# Fitting an antibody to a tail assembly chaperone

This site on a tail assembly chaperone poses a mixed chemical problem. Its helices and loops set leucines and glycines beside polar and charged groups, so a binder must cover nonpolar surface without stranding groups that need water or a hydrogen bond.

Target: MASFNVNAARAQRLEALGRGWSFELDGDTFELPTELSRTTAKALRRLDDDDVDGLLKLLLGAEQFARFEKHDVTMQDIGAILNAYGKETGLGLGEG

Starting antibody Fv: VH: QVQLVQSGAEVKKPGASVKVSCKASGYTSILYRINWVRQAPGQGLEWMGDIMFFVGITQYDKKFQGRVTMTRDTSISTAYMELSRLRSDDTAVYYCARRGFLLLLVDDTLVWGQGTTVTVSS VL: DIQMTQSPSFLSASVGDRVTITCRASQGISKSLAWYQQKPEKAPKRLIYAASNLDSGVPSRFSGSGSGTEFTLTISSLQPEDFATYYCQQYYGYVWTFGQGTKLEIK

The predicted pose of the binder on its target:
Amino acid sequence: MASFNVNAARAQRLEALGRGWSFELDGDTFELPTELSRTTAKALRRLDDDDVDGLLKLLLGAEQFARFEKHDVTMQDIGAILNAYGKETGLGLGEG
Amino acid sequence: QVQLVQSGAEVKKPGASVKVSCKASGYTSILYRINWVRQAPGQGLEWMGDIMFFVGITQYDKKFQGRVTMTRDTSISTAYMELSRLRSDDTAVYYCARRGFLLLLVDDTLVWGQGTTVTVSS
Amino acid sequence: DIQMTQSPSFLSASVGDRVTITCRASQGISKSLAWYQQKPEKAPKRLIYAASNLDSGVPSRFSGSGSGTEFTLTISSLQPEDFATYYCQQYYGYVWTFGQGTKLEIK
């Protein structure tokens, strides 16, 4: 009985989508995930609807979020980033 | 919970415009997208576009590009869809639908308005 | 643009039957697929999201499966209240595309 190979499926997915989705802000570069760990997915399900900072912390991770916060970022900027991310990766942030 | 209440039925002549409103009531946040979907009599569901409520970013299906405008007024929790240069085949029920910002990753509700009938006839 | 092809367009079945409706995407959409039920003169009601997750309050006789380009809605034991038109809907990248619908009639 043949078994499903998780590592092979993962490699194929990463080859097709890449490891992350990048954006630039004020000469700094950031990366959002193209796949979510089970832990991150659980944490995202616990966020309040309005918790934009919580969302960004979970997607960027602690190190990148600390760098991100040093920039003067507007809500319009955050909206544009998340909109492009969902459109380009298909993760469907907010639209599912 | 959130409810979406749409403006009343409209009867229009070809060449006119219609503007349908969609007001959220109850507790609401601004972190959602409002989608507009129409359904002609006896036909299926047709997506027209959406608007990201908190920043006003829009996208439109190619079929409606140039004829549709989607806007919102955050002070009254209301989204609008305006369709211009109406034709008889624009006769349909027009729905707004709210989906939470994190719906795929969060067990969020999808809410539909009650629909607005627009009749285009001479 | 992603197109959704749904089959069958019409389905006639009896109470208690198992029914299956399929939906095909013109390109990969991962699991960004929802199923809707619509009754006459009502707004659509979402049954399933992310291909297989039941929405709140949806009976367990409804199930969904699939990934990529091929998706299936199953009703394991048809009930009288399941008379409706069913739509699949992709939402990859915030764009919505509906299948043409399946009208489910009871004998």

All structures and binding effects here are computed, and none has been measured. H: and L: mark the binder's heavy and light chains, target residues have no prefix, and numbering runs sequentially along each chain. Each mutant is built on and compared with the incumbent, the best design so far.

## H:L31→N + H:L104→H

H:L31 in CDR-H1 rests on V52, and H:L104 in CDR-H3 on G92. Following these mutations, the complex shows severely impaired predicted binding. No reliable pose emerges. Burying polar groups in place of leucines may be costly, but neither mutation can be blamed alone.

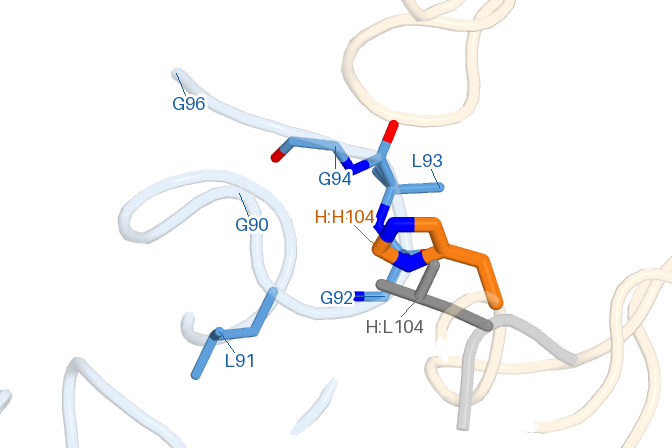
H:L104→H, with the old side chain gray, the new one orange, and target residues including G92 and L93 blue. Only one of the repeated predictions is pictured each time, with dashes for its possible hydrogen bonds; the discussion ignores those that don't recur across predictions.

## H:L104→G

This time only the leucine against G92 changes. H:L104→G, compared with the incumbent, is predicted to enhance affinity and is carried forward. Glycine makes no stable contact, but the binder shifts: H:I57 reaches N83 and H:L102 reaches L91, while H:V106 leaves R45. Less bulk or a freer backbone may let the loop settle better.

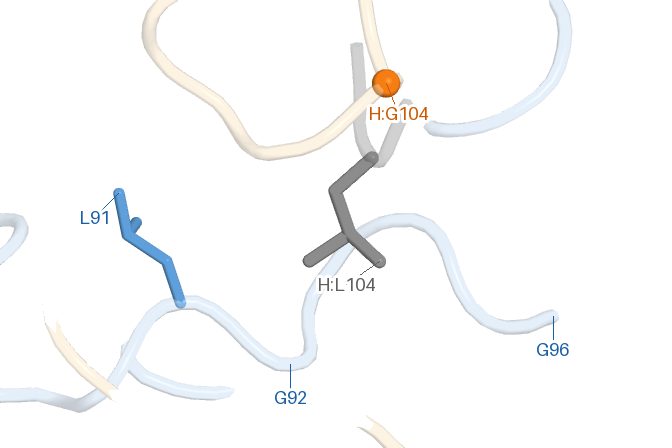
H:L104→G beside target L91, G92 and G96.

## H:R33→S + L:Y92→F

H:R33 in CDR-H1 hydrogen-bonds to N83, while L:Y92 in CDR-L3 bonds to the T89 backbone and touches G90. The pair leaves the antibody a far weaker predicted binder, without a dependable pose. Shortening the arginine and removing the tyrosine hydroxyl probably sacrifices both bonds, though their separate worth is unknown.

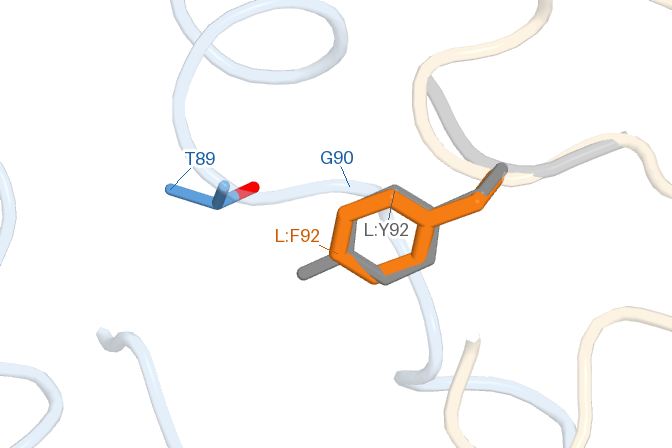
L:Y92→F laid onto the incumbent's pose, near target T89 and G90.

## H:V106→I

H:V106 in CDR-H3 lies against target L47. Following the mutation, modelled binding is essentially unchanged, and valine stays. Isoleucine meets L44 and R45, H:L105 reaches L36, and H:S29 bonds to the D49 backbone. New contacts evidently need not bring a net gain.

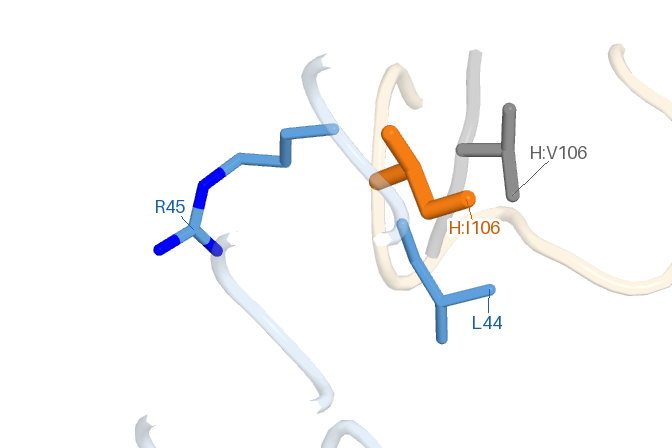
H:V106→I near target L44 and R45, with the old binder laid onto the new pose.

## H:S29→Y + H:I57→V

H:S29 in CDR-H1 touches D50, and H:I57 in CDR-H2 covers A80 and N83. Relative to the incumbent, the pair is predicted to reduce affinity. The pose is uncertain. Tyrosine might crowd the acidic loop, or the shorter valine might loosen packing on the helix.

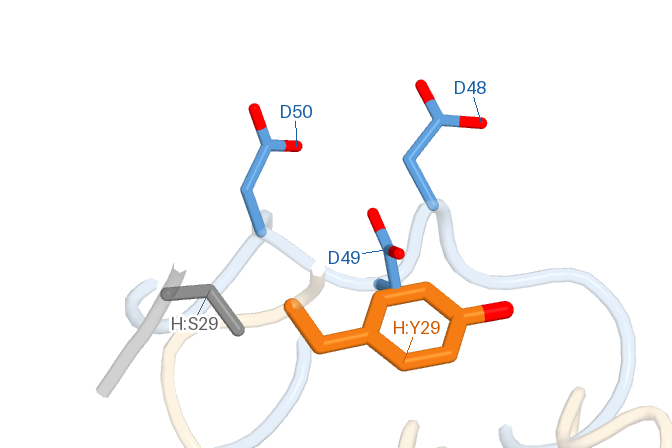
H:S29→Y laid onto the incumbent's pose, beside target D48, D49 and D50.

## H:L102→T + L:Y92→S

H:L102 in CDR-H3 contacts L91, while L:Y92 engages the T89 backbone and G90. These mutations leave the antibody a much weaker binder in the prediction, with no well-defined placement. Both swap a large side chain for a small polar one, which plausibly uncovers this stretch of the target.

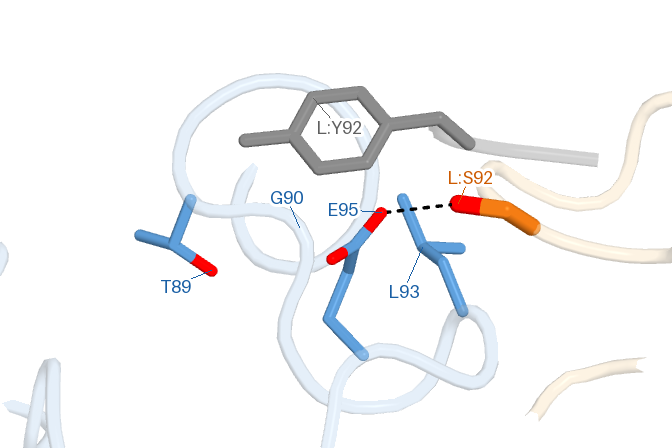
L:Y92→S with target T89, G90, L93 and E95.

## H:V55→K

H:V55 in CDR-H2 sits against helical Q76 and G79. Following the mutation, the complex shows greatly impaired computed binding. The mutant cannot be placed reliably. A snug spot over glycine probably suits compact valine better than a long side chain whose charge needs water.

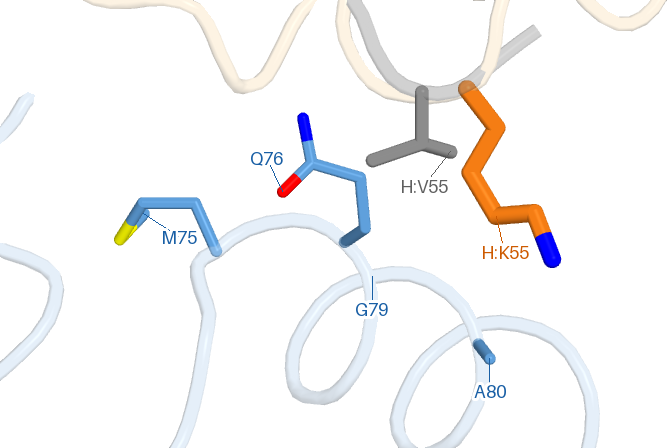
H:V55→K beside target M75, Q76, G79 and A80.

## H:S29→G + H:I30→T

In CDR-H1, H:S29 touches D50, and H:I30 lies against V52 and M75. The pair is predicted to enhance affinity over the incumbent, and both mutations are kept. The new residues only graze the acidic loop, but H:L31 gains a backbone-to-backbone hydrogen bond with D49 and contact with D50, and H:F54 now meets V52. The benefit may come from these repositioned neighbours and cannot be assigned to either mutation.

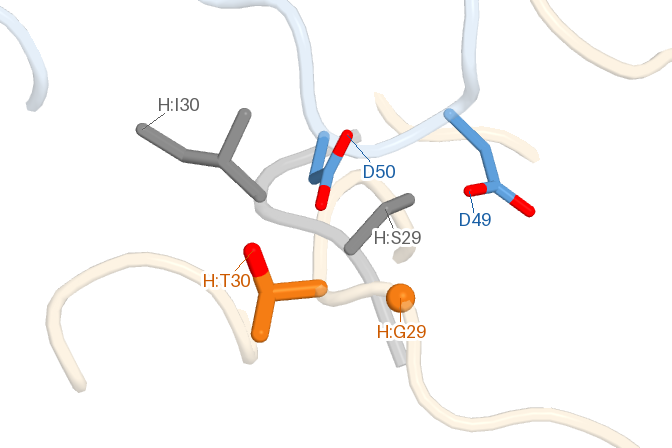
H:S29→G + H:I30→T near target D49 and D50, with the old binder laid onto the new pose.

## H:M52→F

H:M52 in CDR-H2 spans G79 and N83, a helical turn apart. The mutation leaves the antibody a stronger predicted binder, and this mutant becomes the incumbent. Phenylalanine keeps the same partners, and its flat, nonpolar ring may fit better over the glycine.

CDR-H1 also rearranges, which may contribute. H:T30 hydrogen-bonds to D50 through side chain and backbone, and H:L31 through backbone, while H:Y27 and H:L31 give up their bonds to D49.

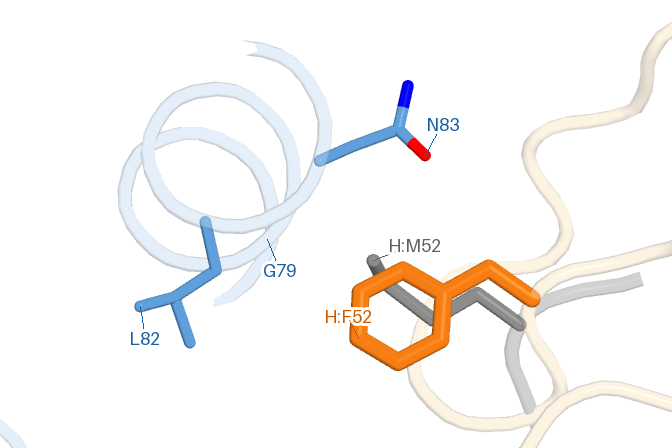
H:M52→F with target G79, L82 and N83.

## L:Y94→G

L:Y94 in CDR-L3 lies across G86, K87 and L91. Following the mutation, predicted binding is sharply impaired. Glycine holds no lasting contact and the pose shifts. H:V106 gains R45, but H:T30 and H:L31 lose their bonds to D50, suggesting that the tyrosine helps orient the whole antibody.

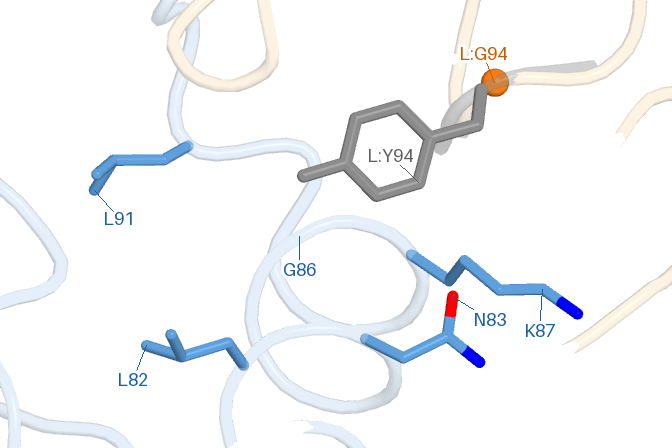
L:Y94→G near target G86, K87 and L91.

## H:L103→F + L:G93→A

H:L103 in CDR-H3 rests on L91, while L:G93 in CDR-L3 skims G86, K87 and G90. The pair is predicted to roughly preserve the incumbent's affinity and is not adopted. Phenylalanine keeps L91, and alanine meets K87 and forms a backbone hydrogen bond with G90. H:L105, however, loses its backbone bond to R45 and its contact with L93, perhaps cancelling the gains.

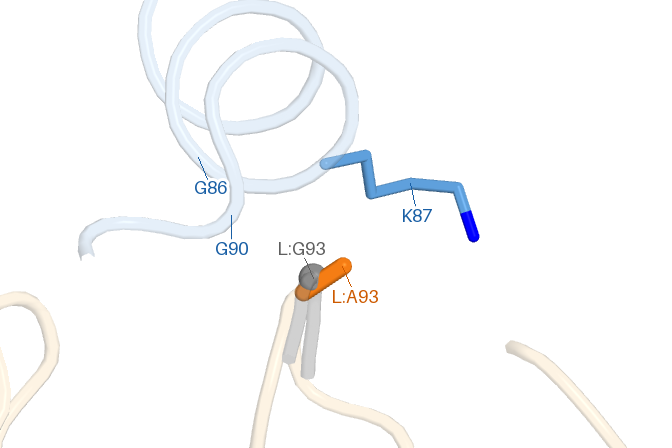
L:G93→A beside target G86, K87 and G90.

## H:L103→P

The same leucine on L91 now becomes proline. This leaves the antibody about as good a binder in the model, and leucine is retained. Proline only brushes G92 and L93, and the H:L105 bond to R45 disappears. Side-chain packing from this position seems to matter little.

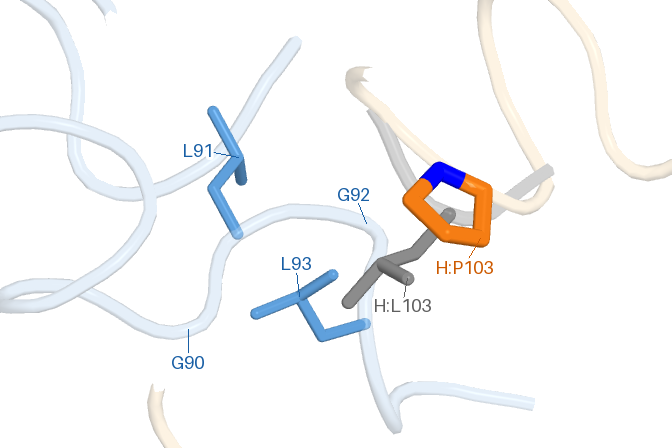
H:L103→P with target G90, L91, G92 and L93.

## L:S30→A

L:S30 in CDR-L1 has no persistent target contact. Following the mutation, the complex shows practically unchanged predicted binding, so the incumbent stands. Alanine is equally unengaged, which probably explains the tolerance. Elsewhere, L:A50 reaches E95, while H:L105 loses its R45 bond and L93 contact.

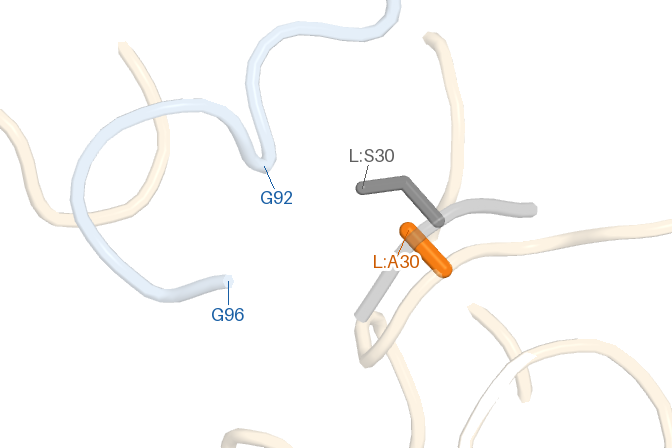
L:S30→A with target G92 and G96.

## H:F52→H

H:F52 covers G79 and N83. Histidine here, compared with the incumbent, is predicted to reduce affinity greatly. No trustworthy pose results. Since methionine serves and phenylalanine does better, the position appears to need hydrophobic bulk, which a smaller, polar ring supplies poorly.

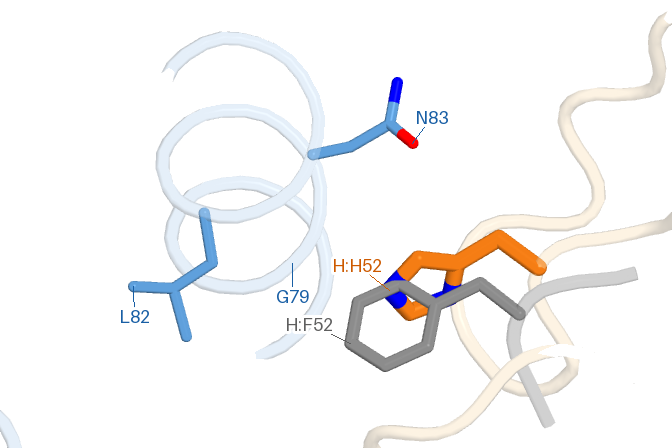
H:F52→H beside target G79, L82 and N83.

## L:S32→R + L:Y94→H

L:S32 in CDR-L1 lightly touches G90, and L:Y94 covers G86, K87 and L91. The pair leaves the antibody a far weaker predicted binder, with its pose unresolved. Loss of the tyrosine is a plausible cause, given the result with glycine there, but the bulky, charged arginine may also interfere.

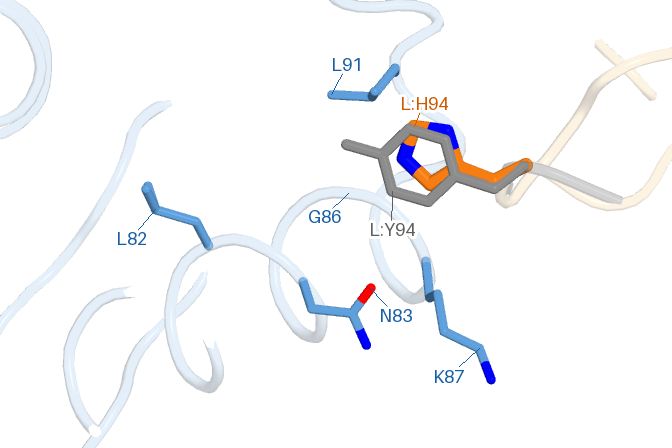
L:Y94→H laid onto the incumbent's pose, near target G86, K87 and L91.

## H:S29→G + H:I30→T + H:M52→F + H:L104→G

The best design overall carries these four mutations. It is predicted to bind far better than the starting antibody, with moderate confidence in the modelled interface.

Final design: VH: QVQLVQSGAEVKKPGASVKVSCKASGYTGTLYRINWVRQAPGQGLEWMGDIFFFVGITQYDKKFQGRVTMTRDTSISTAYMELSRLRSDDTAVYYCARRGFLLGLVDDTLVWGQGTTVTVSS VL: DIQMTQSPSFLSASVGDRVTITCRASQGISKSLAWYQQKPEKAPKRLIYAASNLDSGVPSRFSGSGSGTEFTLTISSLQPEDFATYYCQQYYGYVWTFGQGTKLEIK

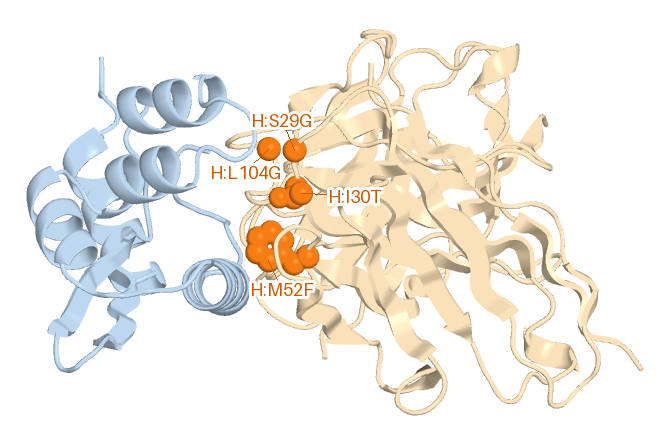
The final complex, with the target pale blue, the binder pale orange, and side chains that differ from the start as orange spheres.

## What this target wants

The predictions favor nonpolar cover along the helix from M75 to K87: aromatic H:F52, H:F54 and H:F101, with aliphatic H:V55 and H:I57. H:R33 supplies a hydrogen bond to N83, while the tyrosines L:Y94 and L:Y92 cover the helix end and the following loop. Single mutations give the clearest support for H:F52, H:V55 and L:Y94; the others rest on paired mutations or modelled contacts alone.

At the acidic loop, the favored pairing is H:G29 with H:T30, whose hydroxyl and backbone bond to D50. CDR-H3 fares better with glycine than leucine at H:104, and tolerates the nonpolar substitutions tried at H:103 and H:106.

The predictions argue against a polar ring at H:52, a long charged side chain at H:55, and removal of the ring at L:94. Less specifically, they disfavor trading several contacting nonpolar or aromatic side chains for polar ones at once.